# Design review: a minibinder for a Zunongwangia Rieske domain protein

A glutamate on one strand stands out in this site on the Rieske domain-containing protein from Zunongwangia: the starting binder meets it with hydrogen bonding, charge pairing and nonpolar packing alike. Nearby lies a loop bearing a valine and a threonine.

Target: MKRFLFYSLLSILITGCSASDDGRYNNPNLVDVNFQYRINIESAEFNQLQFPGNQVAIYYEGVGIGGVVVYNVNNDLYLAYELSDPNHIPNPNCPGMTMNGIEATCSCEGNVYNIVTGEQVEGDGEYAMKAYRVETNGRLITISN

Starting binder: SLEEVLRAAQEIKERFPESARAAEIASIAVEFVRRNPGLEEELYEFLQLLYENMNDVMRRRRARKGLPYQPVQ

Computed backbone of the complex, before any changes:
Amino acid sequence: MKRFLFYSLLSILITGCSASDDGRYNNPNLVDVNFQYRINIESAEFNQLQFPGNQVAIYYEGVGIGGVVVYNVNNDLYLAYELSDPNHIPNPNCPGMTMNGIEATCSCEGNVYNIVTGEQVEGDGEYAMKAYRVETNGRLITISN
Amino acid sequence: SLEEVLRAAQEIKERFPESARAAEIASIAVEFVRRNPGLEEELYEFLQLLYENMNDVMRRRRARKGLPYQPVQ
């Protein structure tokens, strides 16, 4: 009982589903969308997530606003962030940010973010990246908002 | 160990006072591991990674603002 709650709470609290994405993240540029998306890290599309330090960006309709990046910290902990630039309103001419290593870049304005911290590295924006809830049972990763 | 997690979290709070997010994550990690032992090594690794990445973020932000912090050779 405690151990089951322990794993769920840890994943939520550490990977940014904690206070930052449940109600403390007040960003007027990003509309809250409810979604759940499950990935299997043994599949060819997502098998990079078996290795710490790797990330996979997901740009499927219904997954986040402009996409979601998932990052493997150490196989027990994963992070997930919205790929819409948090410092402007999403629009068709400025699609979700693209990944290079652990940095997300918005080509429209040159904003750059570090996905380990969610913090902006390049640009003068007010908002950090929007974190999503991530849960794992070792093989399946569930991302939700 | 729990002591390593506590030290790492305290260093993040002291080193990066400008980042409420880093302090929040560090505080949550400490509270969580204190009440739920068994993941100290994983949390320590995460906090070390967080520390390294926050340091890089702050260094690049200061450079962008034109704040000189390296002596001219």

The structures are predicted, and every verdict on binding is computed from their interfaces, not measured. The 73-residue binder lays its third helix along the target's Val116, Thr117 and that glutamate, Glu119. Each mutant is built on and compared with the reference, meaning the best design up to that point.

## E11R and R62A

The E11R, R62A mutant shows a large gain in predicted affinity and becomes the reference. Neither position 11 in helix 1 nor position 62 in helix 3 holds a steady contact, before or after. The pose shifts, however: binder Arg21 trades its hydrogen bond to the backbone of target Thr117 for one to that of Met129, and binder Ile25 settles against Thr117. The effect appears indirect and cannot be assigned to either change alone.

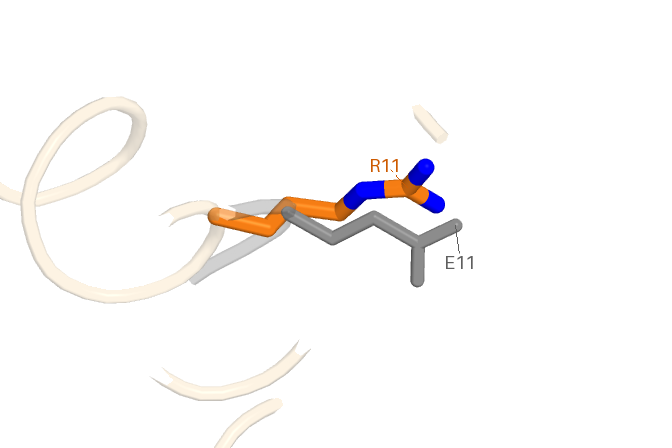
E11R, with no target residue near enough to draw; close-ups show the old side chain in gray, the new in orange and target residues in blue. Here and below, any dashes link polar atoms that lie close in one sampled model; the discussion ignores those that don't recur across predictions.

## E24I

Predicted binding strength for E24I is far lower than for the reference, so the change is dropped. In helix 2, Glu24 has no steady partner, whereas isoleucine reaches target Cys17. The binder shifts, bringing its Ile28 and Phe32 onto target Leu13 and Phe6, while its Arg21 leaves target Gly118 and Met129. The added nonpolar surface may draw helix 2 toward the target's hydrophobic N-terminal segment.

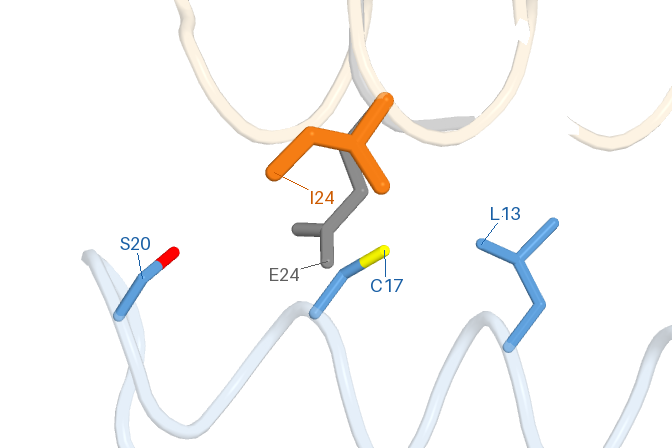
E24I beside target Leu13, Cys17 and Ser20, with the old binder laid onto the new pose.

## L43Y

Judged against the reference, L43Y makes about no difference to predicted binding and is not kept. Leu43, in helix 3, only grazes target Asn74 and Leu77; tyrosine rests against both and hydrogen-bonds to target Asp76. Elsewhere, binder Arg21 moves to target Tyr81 and binder Ile25 leaves target Thr117, so gains and losses may cancel.

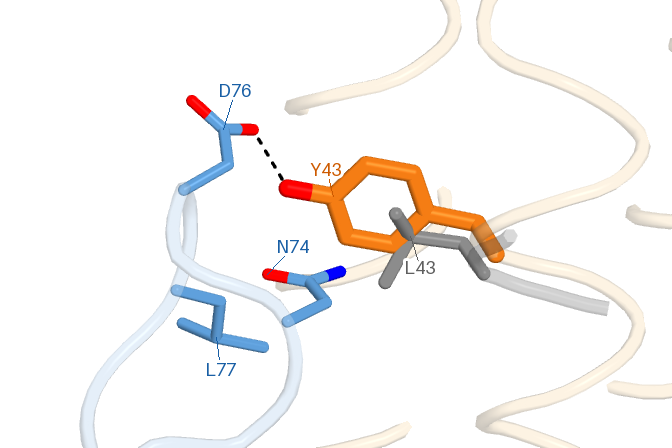
L43Y with target Asn74, Asp76 and Leu77.

## A29V

A29V brings a gain in predicted affinity and joins E11R and R62A in the reference. Ala29, in helix 2, makes no steady contact, and valine just brushes target Leu77. More happens on helix 3, where binder Glu42 and Leu43 engage target Asn74 and binder Phe46 reaches target Val116. The slightly larger side chain may help seat that neighboring helix.

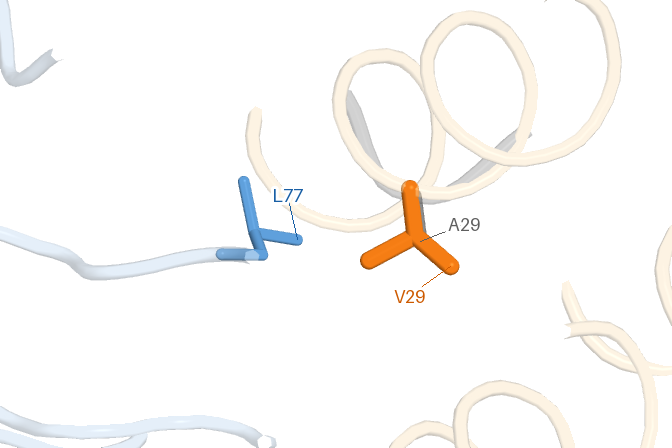
A29V beside target Leu77.

## L43I and R64E

With L43I and R64E, modelled binding is far weaker, and both changes are discarded. In the reference, binder Leu43 touches target Asn74, while Arg64, farther along helix 3, pairs with target Asp124 and hydrogen-bonds to the backbone of Val121 and Gly123. The mutant cannot be placed reliably, so its contacts are unknown. Glutamate could be repelled by Asp124, but the branched isoleucine may also contribute.

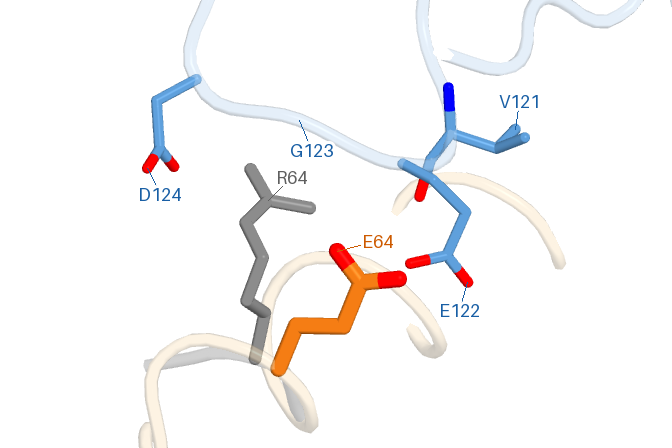
R64E near target Val121, Glu122, Gly123 and Asp124, with the mutant laid onto the reference pose.

## L50S and R61V

Against the reference, L50S with R61V greatly diminishes predicted binding, and neither is kept. On helix 3, Leu50 covers target Val116 and Thr117, and Arg61 forms a salt bridge with target Glu119 and a hydrogen bond to the Gln120 backbone. No dependable pose emerges for the mutant. Serine offers little nonpolar surface and valine has no charge, so either loss could be responsible.

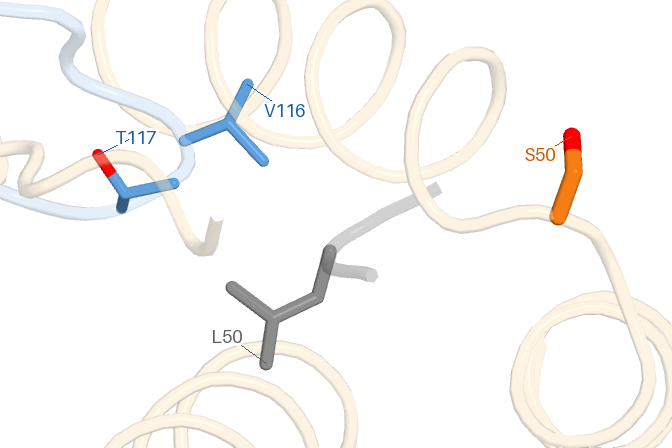
L50S over target Val116 and Thr117, with the mutant laid onto the reference pose.

## F46E

F46E causes a large loss of predicted affinity, leaving the reference in place. The Phe46 ring, on helix 3, spans target Val73 and Val116. Glutamate keeps only Val73, and binder Leu49 also loses Val116. A carboxylate is probably costly to shield from water beside valines, which offer it no polar side-chain partner.

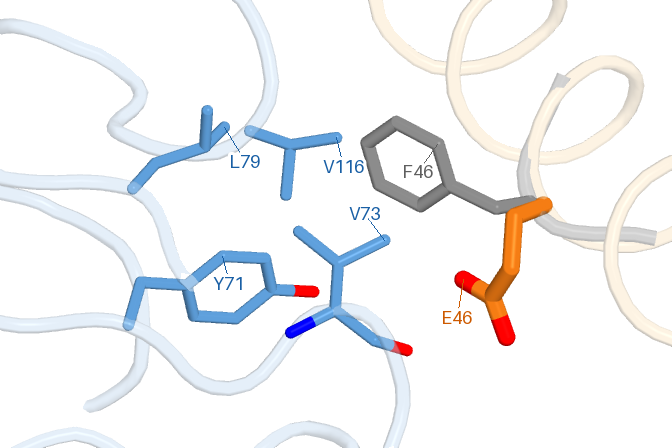
F46E among target Tyr71, Val73, Leu79 and Val116.

## L39A and L50F

Computed binding strength for the L39A, L50F mutant is lower than for the reference, and the pair is set aside. In the loop before helix 3, Leu39 lies against target Asp76, while alanine only skims Asn74. Phenylalanine at binder position 50 retains leucine's contacts with target Val116 and Thr117, but binder Ile25 moves from Thr117 to target Leu79. Lost loop packing and crowding by the ring are both plausible causes.

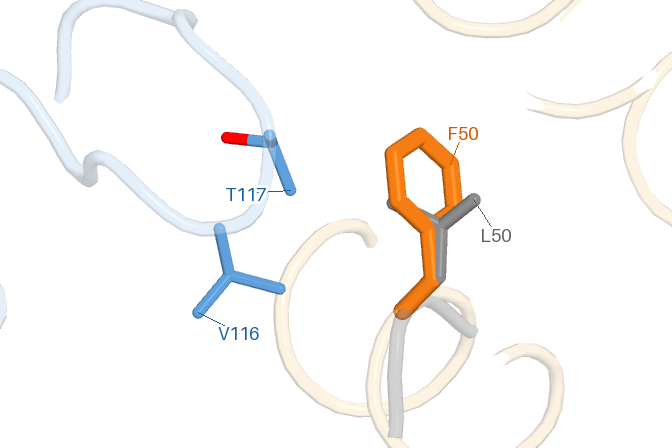
L50F with target Val116 and Thr117.

## L39F

Compared with the reference, L39F diminishes predicted binding and is not adopted. This binder loop residue leaves target Asp76 for Arg3, Phe6 and Tyr7, and the pose shifts. As with E24I, binder Arg21 loses target Gly118 and Met129, and binder Ile25 loses target Thr117. The N-terminal segment again seems to compete for an added hydrophobic surface.

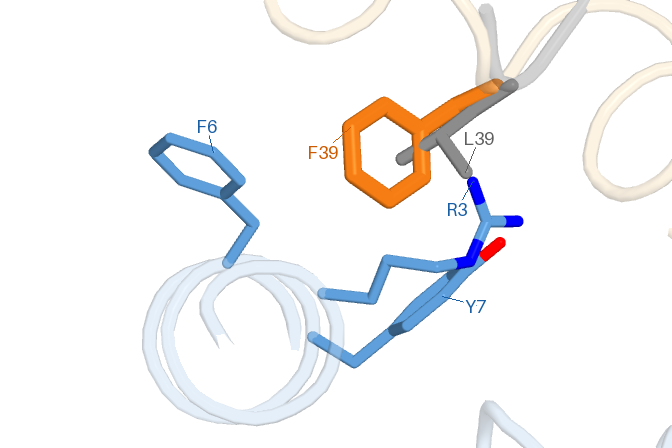
L39F with target Arg3, Phe6 and Tyr7, the old binder laid onto the new pose.

## R21F and V29Y

R21F with V29Y produces a large drop in predicted affinity, so neither helix 2 change goes forward. Phe21 lies among target Tyr81, Thr117, Gly118, Ala128 and Ala131, but cannot make arginine's hydrogen bond to the Met129 backbone. Tyr29 goes beyond valine's light touch, pressing on target Leu77 and Leu79 and bonding to the Tyr78 backbone. Meanwhile binder Ile25 loses target Thr117, and binder Phe32 loses target Asp76. The rings may win their contacts by disturbing the wider fit, though their effects cannot be separated.

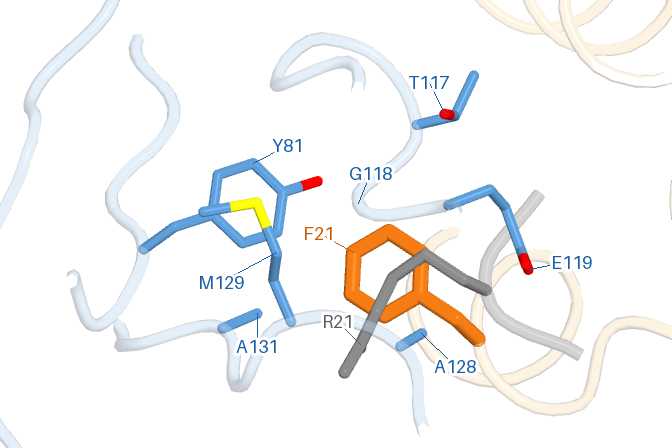
R21F amid target residues including Tyr81, Thr117, Gly118, Ala128, Met129 and Ala131.

## N53E

Predicted binding strength for N53E is about level with the reference, which keeps its asparagine. Either side chain at this helix 3 position hydrogen-bonds to target Asn114 and touches Val116. Preserving those contacts probably explains why the added charge is tolerated.

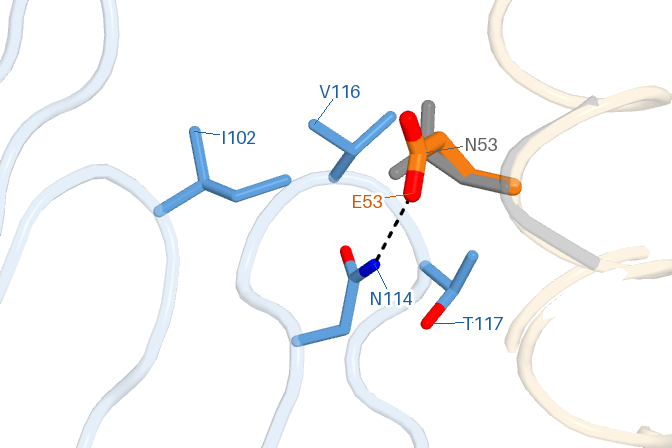
N53E with target Ile102, Asn114, Val116 and Thr117.

## L50V

Judged against the reference, L50V sharply weakens predicted binding and is rejected. Leucine sits firmly on target Val116 and Thr117, which the shorter valine scarcely reaches. Binder Arg21 also exchanges target Gly118 and Met129 for Tyr81 and the Thr117 backbone. Nonpolar character alone seems insufficient here: reach probably matters, and valine also suits a helix less well.

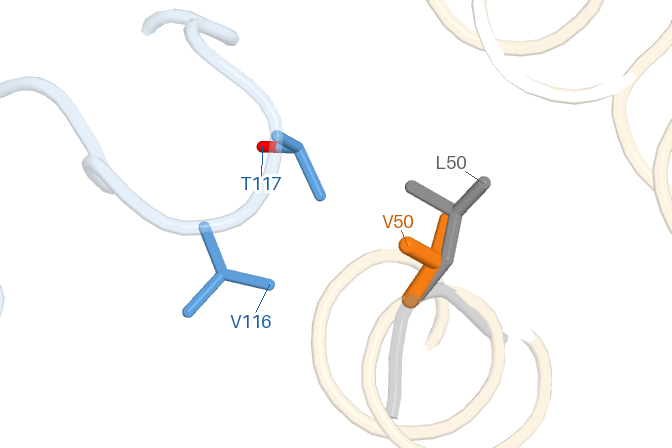
L50V over target Val116 and Thr117, with the old binder laid onto the new pose.

## R64Q

R64Q gives approximate parity in predicted affinity, and the reference stands. Glutamine keeps the hydrogen bond to the backbone of target Gly123, giving up the one to Val121 and the salt bridge with Asp124. That ion pair apparently adds little, perhaps because water competes for it.

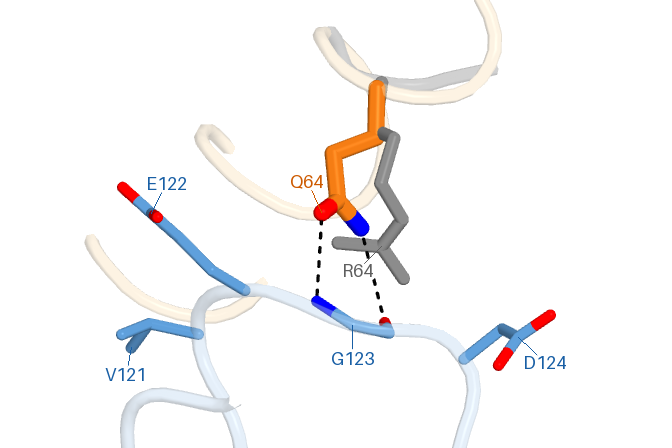
R64Q with target Val121, Glu122, Gly123 and Asp124.

## R64K

Modelled binding for R64K is roughly level with the reference, so arginine stays. Lysine retains the positive charge but makes only glancing contact with target Gly123 and Asp124, in place of arginine's hydrogen bonds and salt bridge. Those bonds look dispensable, which suggests that the L43I, R64E mutant suffers from charge reversal, from the isoleucine, or from both.

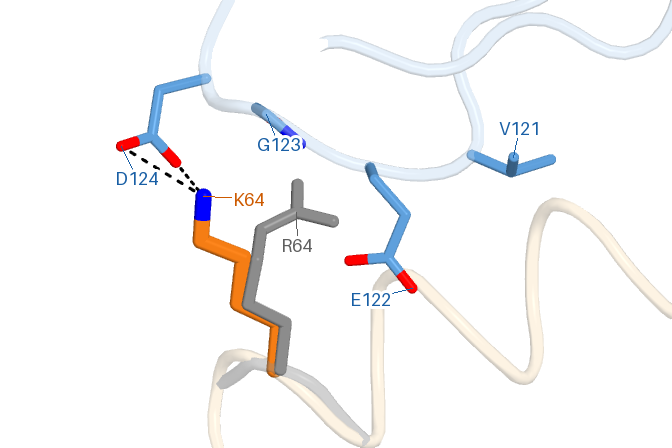
R64K with target Val121, Glu122, Gly123 and Asp124.

## F46L and L50S

Relative to the reference, F46L with L50S is predicted to bind far more weakly, and both are dropped. Binder Phe46 and Leu50, a helical turn apart, together cover target Val73, Val116 and Thr117. The mutant's placement is too uncertain to read contacts from. Shrinking both side chains probably dismantles this nonpolar patch, although the cost of F46L alone is unknown.

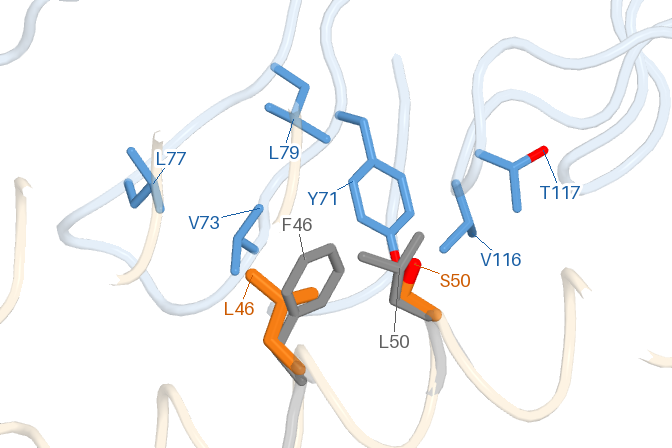
F46L and L50S near target Tyr71, Val73, Leu77, Leu79, Val116 and Thr117, with the mutant laid onto the reference pose.

## M54H

M54H leads to a large loss of predicted affinity and is not retained. Met54, on helix 3, lies across target Thr117 and Glu119. Histidine adds a hydrogen bond to Glu119 but lets go of Thr117, while binder Leu49 and Val57 lose target Val116 and Glu119, respectively. A rigid polar ring seems a poor substitute for methionine's flexible packing.

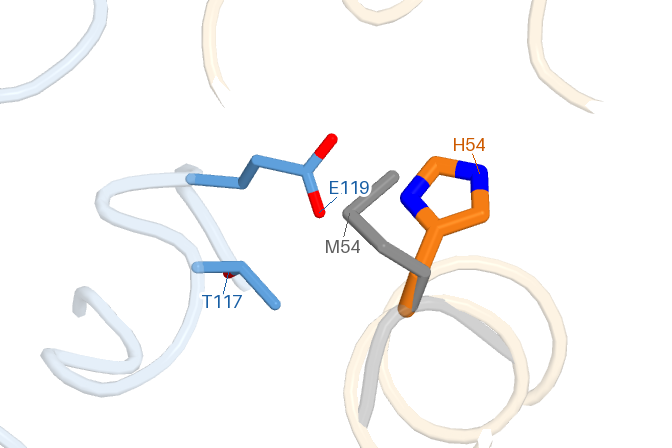
M54H with target Thr117 and Glu119.

## The design with E11R, A29V and R62A

The best design of the series carries E11R, A29V and R62A, and its predicted binding is far better than that of the starting binder. Its interface is modelled with confidence.

Final binder: SLEEVLRAAQRIKERFPESARAAEIASIVVEFVRRNPGLEEELYEFLQLLYENMNDVMRRRAARKGLPYQPVQ

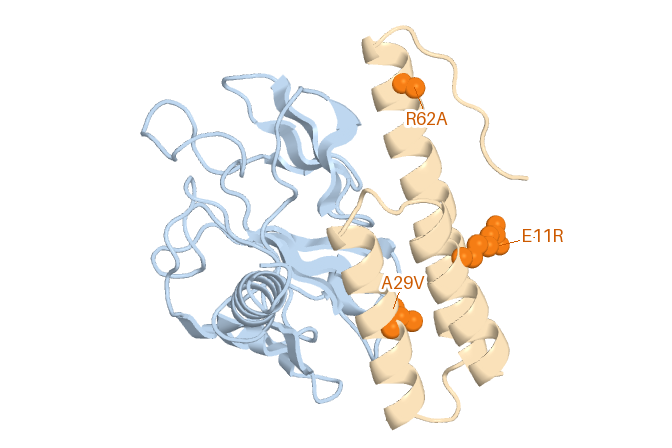
The final complex, with the target pale blue, the binder pale orange and the side chains from E11R, A29V and R62A as orange spheres.

## What this target wants from a binder

The predictions favor a nonpolar stripe on helix 3 covering target Val73, Val116 and Thr117: a large hydrophobic residue such as phenylalanine at binder position 46, leucine's reach at 50 and a flexible methionine at 54. On helix 2, they prefer valine to alanine at 29, in a pose that puts binder Ile25 on target Thr117 and binder Arg21 at the target's Met129 backbone. Binder Arg11 and Ala62 are favored as a pair, without steady contacts of their own.

Binder Arg60 pairs with target Glu103 and Glu122, and binder Arg61 with target Glu119, though neither arginine is tested alone. There is latitude at binder position 53, which accepts asparagine or glutamate, and at 64, which accepts arginine, glutamine or lysine.

The predictions argue against a negative charge at 46, a shorter side chain at 50 and histidine at 54. They also disfavor aromatic rings at 21 and 29 together, and added hydrophobic bulk at 24 or 39 that turns the binder toward the target's N-terminal segment.